The target was a deazaflavin-dependent oxidoreductase of the nitroreductase family, from Actinomycetes.

Target sequence: MMKPLMPRSLARFNRVVTNRVQGVYAPYLPPFAMIVHRGRRSGREYRTPVTAFRSGGRLIVGLPYGRDADWVRNLLAEGRGGVERLGRVRRIGNPRVLTAADSAELPPPARLATRHMDILVADLED

Starting binder, a 68-residue minibinder: HDEDDSEDTEAVRELLEEFLAQADEAMPAVVEIARRRGESDEEIIEILKSGYEIMFELVKAFLKLLEQ

The two are predicted to dock like this:
């Protein structure tokens, strides 16, 4: 495993999302979101807490644990999924992992993030 | 050249502005759900504080990355 980026923030993020009370409210509060994804073999639906923000019809998700996480592989394999944020569940499509090499097409916060970690970008569908 | 510093400052500013706008949009829903679940006013305040704290911790982490 690569050394963690932003370890204090990552540790606090994990505490909030595993807290029984705070975890209920996390999907309503930035920067939290839940990715809805389907297992590649099981077909079961899973929900995975992430940090995410919206930019211009796209969802941008940090990958502090890298692109090999199960939820990332599930989204990439299916080509679509869902996101729960701000109290709403929306469909997402065209998921793709981007790096610093792709930074010119990204809004500034995502560009900064790619200097330190991969990100996942997906289109918000309506 | 200070172009990288100026762009990094804008990135942090945009992140904070986006988070604050989203928190403002979401706050009524958080309060409504918490009241339906029977949370006290004090518990609701702590839930909101926790959310803002995490938001600011992430912004501060981005600022620390700029120092590298």
């Amino acid at each position: 495993m690569m050394k963690p980026l932003m370890p204090r923030s990552l540790a606090r993020f994990n505490r909030v999302v595993t807290n029984r009370v705070q975890g209920v409210y996390a999907p309503y509060l930035p920067p939290f979101a839940m990715i809805v994804h389907r297992g590649r073999r099981s077909g079961r639906e899973y929900r995975t807490p992430v940090t995410a923000f919206r930019s211009g019809g796209r969802l941008i998700v940090g990958l502090p644990y890298g692109r090999d996480a199960d939820w990332v592989r599930n989204l990439l394999a299916e080509g679509r999924g869902g996101v729960e944020r701000l109290g709403r569940v929306r469909r997402i499509g065209n998921p793709r992992v981007l790096t610093a090499a792709d930074s010119a097409e990204l809004p500034p916060p995502a560009r900064l993030a790619t200097r330190h970690m991969d990100i996942l970008v997906a289109d918000l569908e309506d | 050249h200070d172009e990288d510093d100026s762009e990094d400052t804008e990135a942090v500013r945009e992140l904070l502005e986006e988070f604050l706008a989203q928190a403002d949009e979401a706050m009524p829903a958080v309060v409504e759900i918490a009241r339906r679940r029977g949370e006290s006013d004090e518990e609701i305040i702590e839930i909101l504080k926790s959310g803002y704290e995490i938001m600011f911790e992430l912004v501060k982490a981005f600022l620390k990355l700029l120092e590298q």

All structures and binding changes here were predicted computationally, and none was confirmed by measurement.

Step 1. In the Q22D variant, the predicted interaction with the target was strengthened. The start could not be placed reliably on the target. With the swap, D22 in the binder's first helix formed salt bridges with target R54 and R85 and rested against target P30 and L86. A negative charge between two arginines probably provided an anchor that neutral glutamine could not. Q22D became the running best.

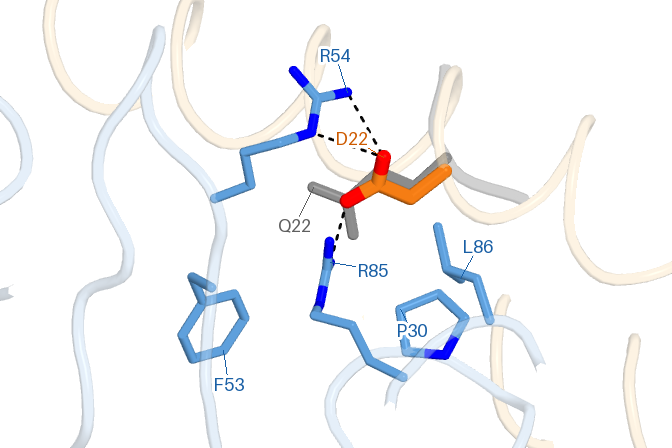
Q22D near target P30, R54, R85 and L86, with the old side chain gray, the new one orange and target residues blue. Each close-up shows one of several predicted models, with close polar atoms joined by dashes; the text goes by what most predictions agree on, which may be fewer bonds.

Step 2. Variant L15N/A26L, scored against the target: a large predicted loss in affinity. In the first helix, L15 had lain against target F53 and P109, while A26 had grazed target Y28, P30 and L86. The variant had no reliable placement. Putting a polar group on a hydrophobic patch, crowding the alanine site, or both could have been responsible. The pair was dropped.

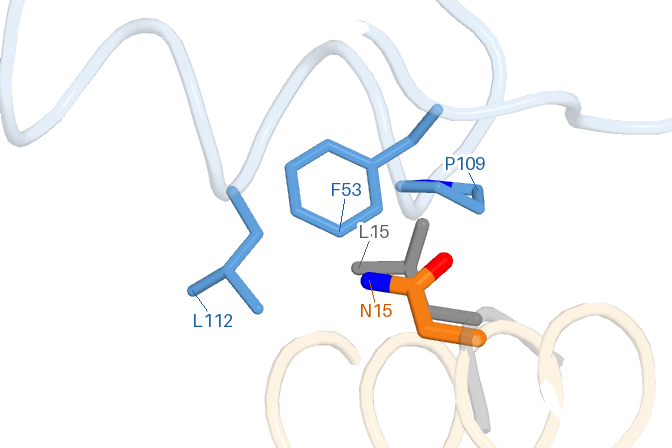
L15N near target F53, P109 and L112, with the variant laid onto the earlier pose.

Step 3. Against the running best, A26V was predicted to lose on binding. This swap alone replaced alanine's light contact with target Y28, P30 and L86 with an uncertain binding position. As with leucine, the site may have lacked room for a larger side chain. A26 stayed.

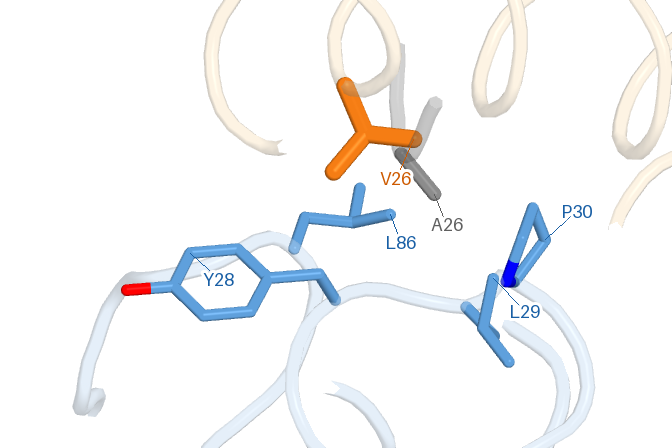
A26V near target Y28, L29, P30 and L86.

Step 4. In the D8Y variant, the modelled interaction was preserved. Early in the first helix, a salt bridge to target R115 gave way to a ring lying against target L112 and R115. The two kinds of contact seemed roughly interchangeable here, and D8 was retained.

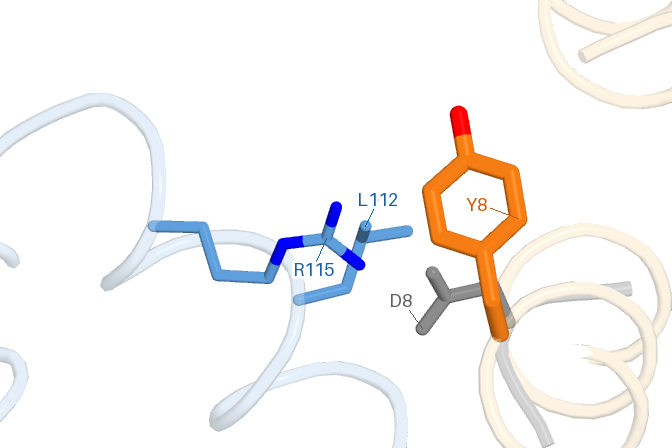
D8Y beside target L112 and R115.

Step 5. Variant S50V, scored against the target: essentially no change in predicted affinity. In the second helix, serine had only brushed target V21, whereas valine packed against it. Binder E7 and L65 also gained contact with target P108 and L112, respectively. The extra packing brought no clear benefit, and the swap was not kept.

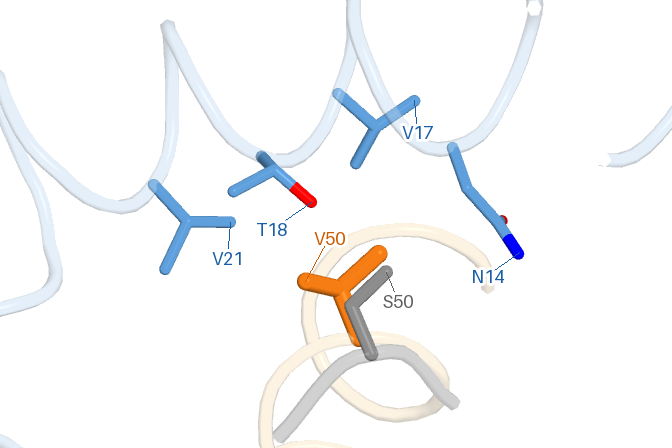
S50V near target N14, V17, T18 and V21.

Step 6. Against the running best, F19Y likely won on predicted binding. The first-helix phenylalanine had sat against target P30 and P31. Tyrosine kept the P30 contact and added a hydrogen bond to its backbone, so the hydroxyl plausibly helped fix the ring against this loop. Binder A26 also settled onto target P30, and binder E57 gained packing and a salt bridge with target R12. The running best became Q22D/F19Y.

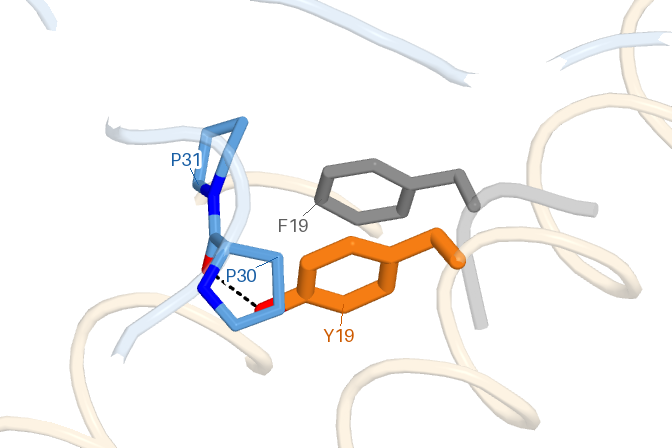
F19Y beside target P30 and P31.

Step 7. In the V12I variant, the computed interaction held about level. The larger first-helix side chain turned a glancing contact with target L112 into packing. Binder E57 traded packing on target R12 for F13, and binder E14 lost a hydrogen bond to target S55. These changes may have cancelled out, and V12 stayed.

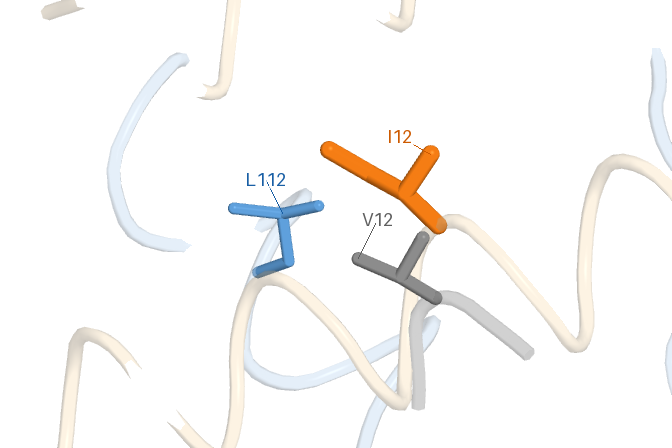
V12I beside target L112.

Step 8. Variant E18D/D22E, scored against the target: no appreciable change in expected affinity. Shortening position 18 in the first helix cost its salt bridge to target R54. The longer E22 still paired with target R54 and R85 but left P30. Other contacts came and went, including the loss of binder E25's salt bridge to target R88. The arginine pair appeared to accept either acid at position 22. Neither swap was kept.

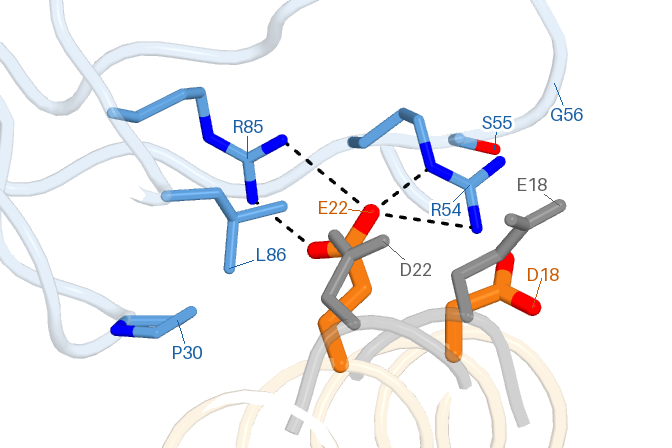
E18D/D22E near target P30, R54, S55, R85 and L86.

Step 9. Against the running best, I47E/F62L was computed to lose on binding. Both sites lay in the second helix. E47 kept isoleucine's contact with target Y25 and added a salt bridge to target R20, but L62 made no lasting contact where phenylalanine had met target F53. Losing the aromatic contact or putting a charge on a nonpolar surface may have outweighed the new bridge and gains elsewhere. Both swaps were discarded.

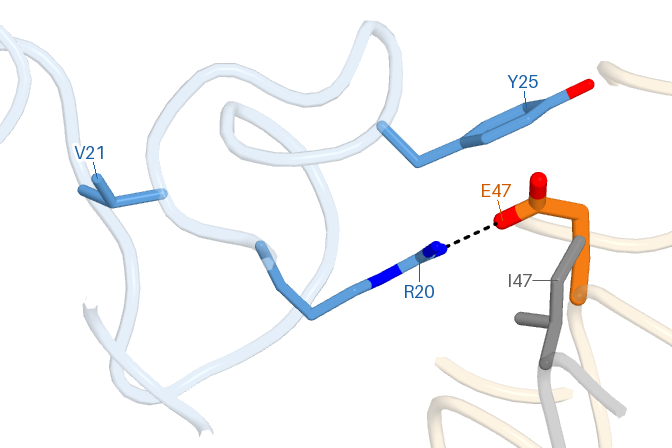
I47E near target R20, V21 and Y25.

Step 10. In the A61G variant, the predicted interaction was preserved. This second-helix alanine had only skimmed target M6, and glycine had no persistent contact. Binder E57 also stopped packing against target R12. Those contacts seemed to contribute little, and the running best was unchanged.

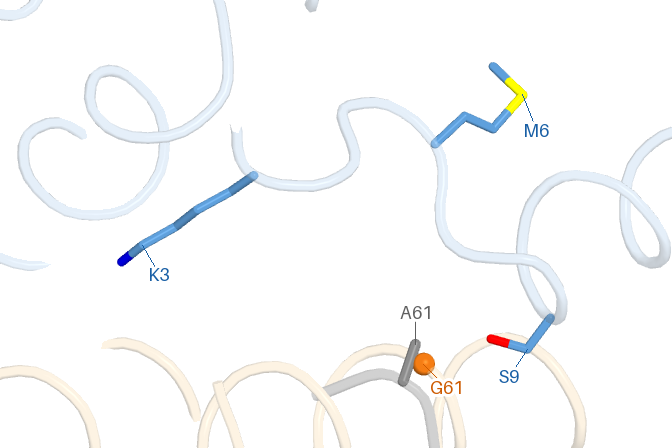
A61G near target K3, M6 and S9.

Step 11. Variant Y52K, scored against the target: a predicted gain in affinity. Neither side chain at this second-helix position made sustained target contact, but the binder shifted. Binder D8 gained a salt bridge to target R111, and binder S50 and I54 met target F32 and P31, respectively. Binder A11 left target L112, and binder E14 left target S55 and P109. The benefit was presumably indirect, and the contacts did not show why lysine caused the shift. Y52K joined the running best.

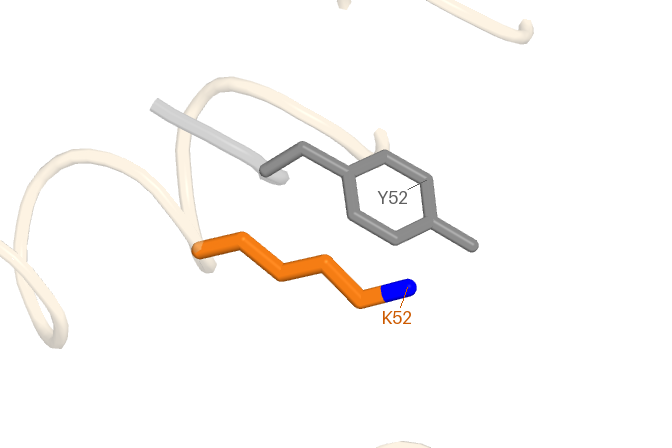
Y52K, with the old binder laid onto the new pose and no target residue close enough to draw.

Step 12. Against the running best, E7D/I47L likely lost on modelled binding. In the first helix, position 7 exchanged packing on target P108 for a salt bridge to target R111. In the second, L47 kept the target Y25 contact and reached target L29, while binder S50 lost target F32. Altered packing at either site could have explained the loss. E7 and I47 stayed.

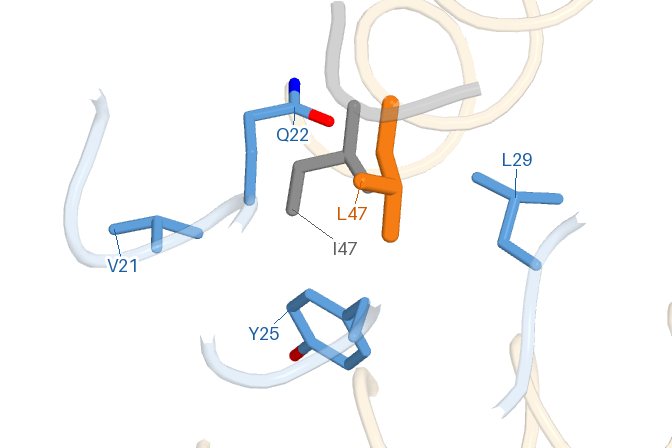
I47L near target V21, Q22, Y25 and L29.

Step 13. In the I33L variant, the computed interaction was weakened. Both first-helix side chains lay against target Y25 and Y28. Farther away, binder L65 lost a backbone hydrogen bond with target R115, while binder E14 regained target P109. Different branching may have changed how the binder sat, though the local contacts did not explain the result. The swap was dropped.

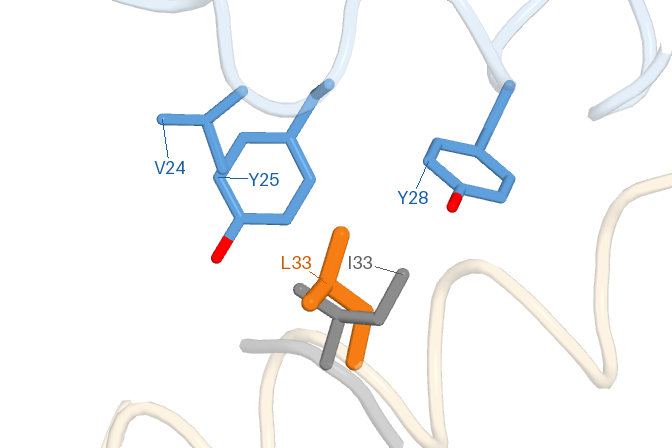
I33L near target V24, Y25 and Y28.

Step 14. Variant K49A/S50V, scored against the target: a gain in expected affinity. In the second helix, position 49 had no stable target contact before or after. Serine 50 had met target F32, whereas valine packed against target T18, V21 and F32, and binder I47 gained target V21 too. Valine plausibly filled this largely nonpolar patch better. However, S50V alone had tied before the binder shifted, so the gain could have depended on the new placement, on K49A or on both. Both swaps entered the running best.

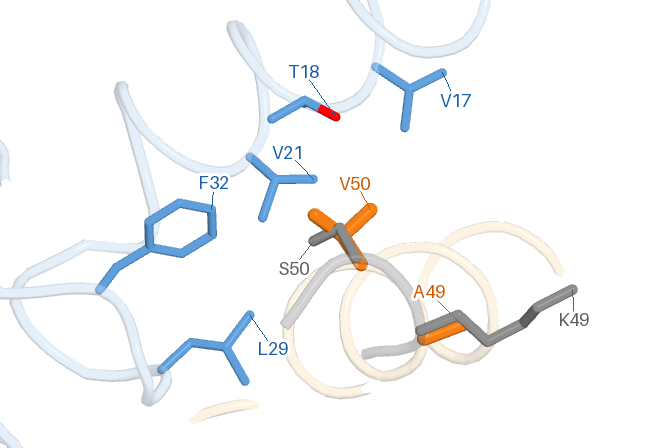
K49A/S50V near target V17, T18, V21, L29 and F32.

Step 15. Against the running best, E57N likely tied on predicted binding. By then this second-helix position had no regular target contact with either side chain, which probably made its charge unimportant. Binder E53 gained a hydrogen bond to target N14 without clear benefit. E57 stayed.

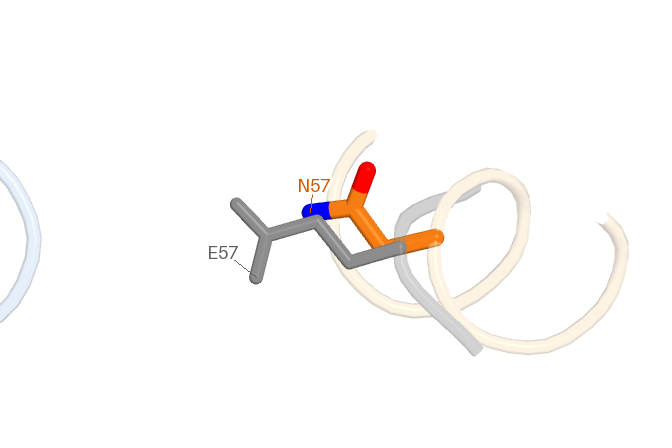
E57N, with no target residue close enough to draw.

Step 16. In the E18D variant, the modelled interaction was preserved. This time the shorter first-helix acid kept the salt bridge to target R54, adding packing and a backbone hydrogen bond with that residue. Either acid seemed adequate, and E18 was retained.

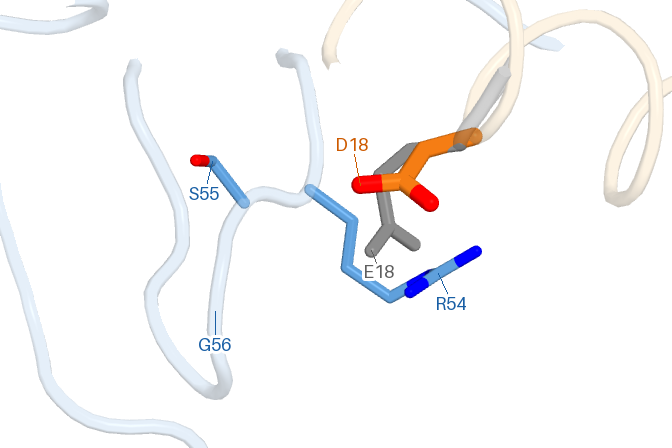
E18D near target R54, S55 and G56.

Step 17. Variant I33Y, scored against the target: a predicted loss in affinity. Isoleucine had rested on target Y28, and tyrosine reached Y25 as well. Binder A11, E14 and E18 gained packing, but binder D8 lost its salt bridge to target R111, and binder M55 and F62 left target F53 and H116, respectively. As with leucine, a new shape at this first-helix site may have disturbed distant contacts. I33 stayed.

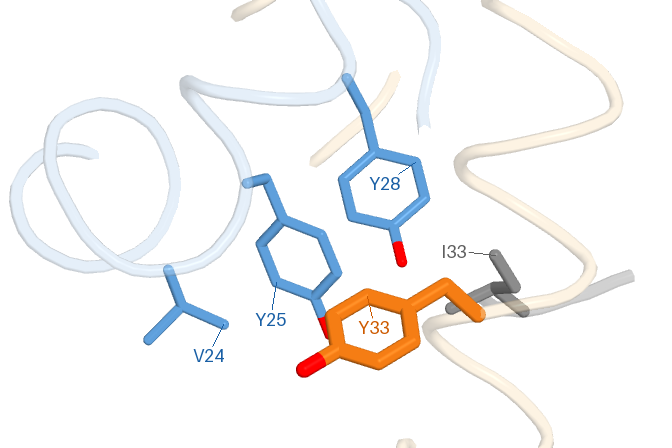
I33Y near target V24, Y25 and Y28.

The best design overall was F19Y/Q22D/K49A/S50V/Y52K, with a confidently modelled interface and far better predicted binding than the start.

Final sequence: HDEDDSEDTEAVRELLEEYLADADEAMPAVVEIARRRGESDEEIIEILAVGKEIMFELVKAFLKLLEQ

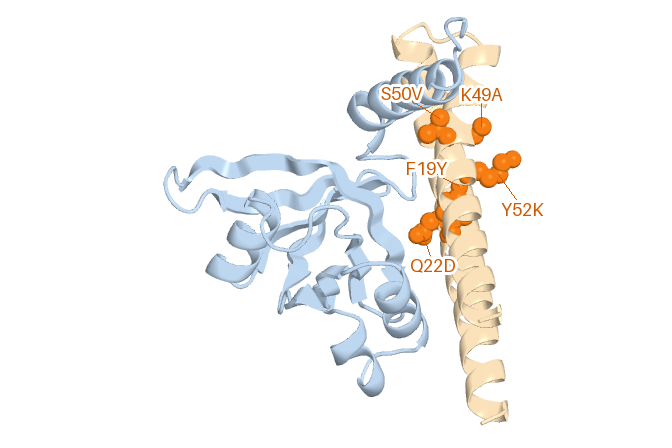
The final complex, with the target pale blue, the binder pale orange and side chains that differ from the start as orange spheres.

The predictions favored acids facing the target's arginines, most clearly at binder position 22, between target R54 and R85. Binder E7 and D8 paired with target R111, E18 with R54, E25 with R88 and E39 with R20. Beside target P30, the preference was for tyrosine at binder position 19 and a small alanine at 26.

Nonpolar side chains carried much of the rest. Binder L15 met target P109, I33 met Y28, and I47 and V50 covered the patch around V21, Y25 and F32. Binder I54 lay against target P31 and F32, M55 and L58 against F53, and F62, L65 and L66 along the helix from L112 to H116. Away from the target, the predictions favored K52, and A49 in combination with V50.

They argued against enlarging binder position 26 or replacing I33 with leucine or tyrosine. Changes to L15, I47, F62 and E7 also fared worse, but only as parts of paired swaps. An added contact alone often brought no predicted gain, particularly when others were lost elsewhere.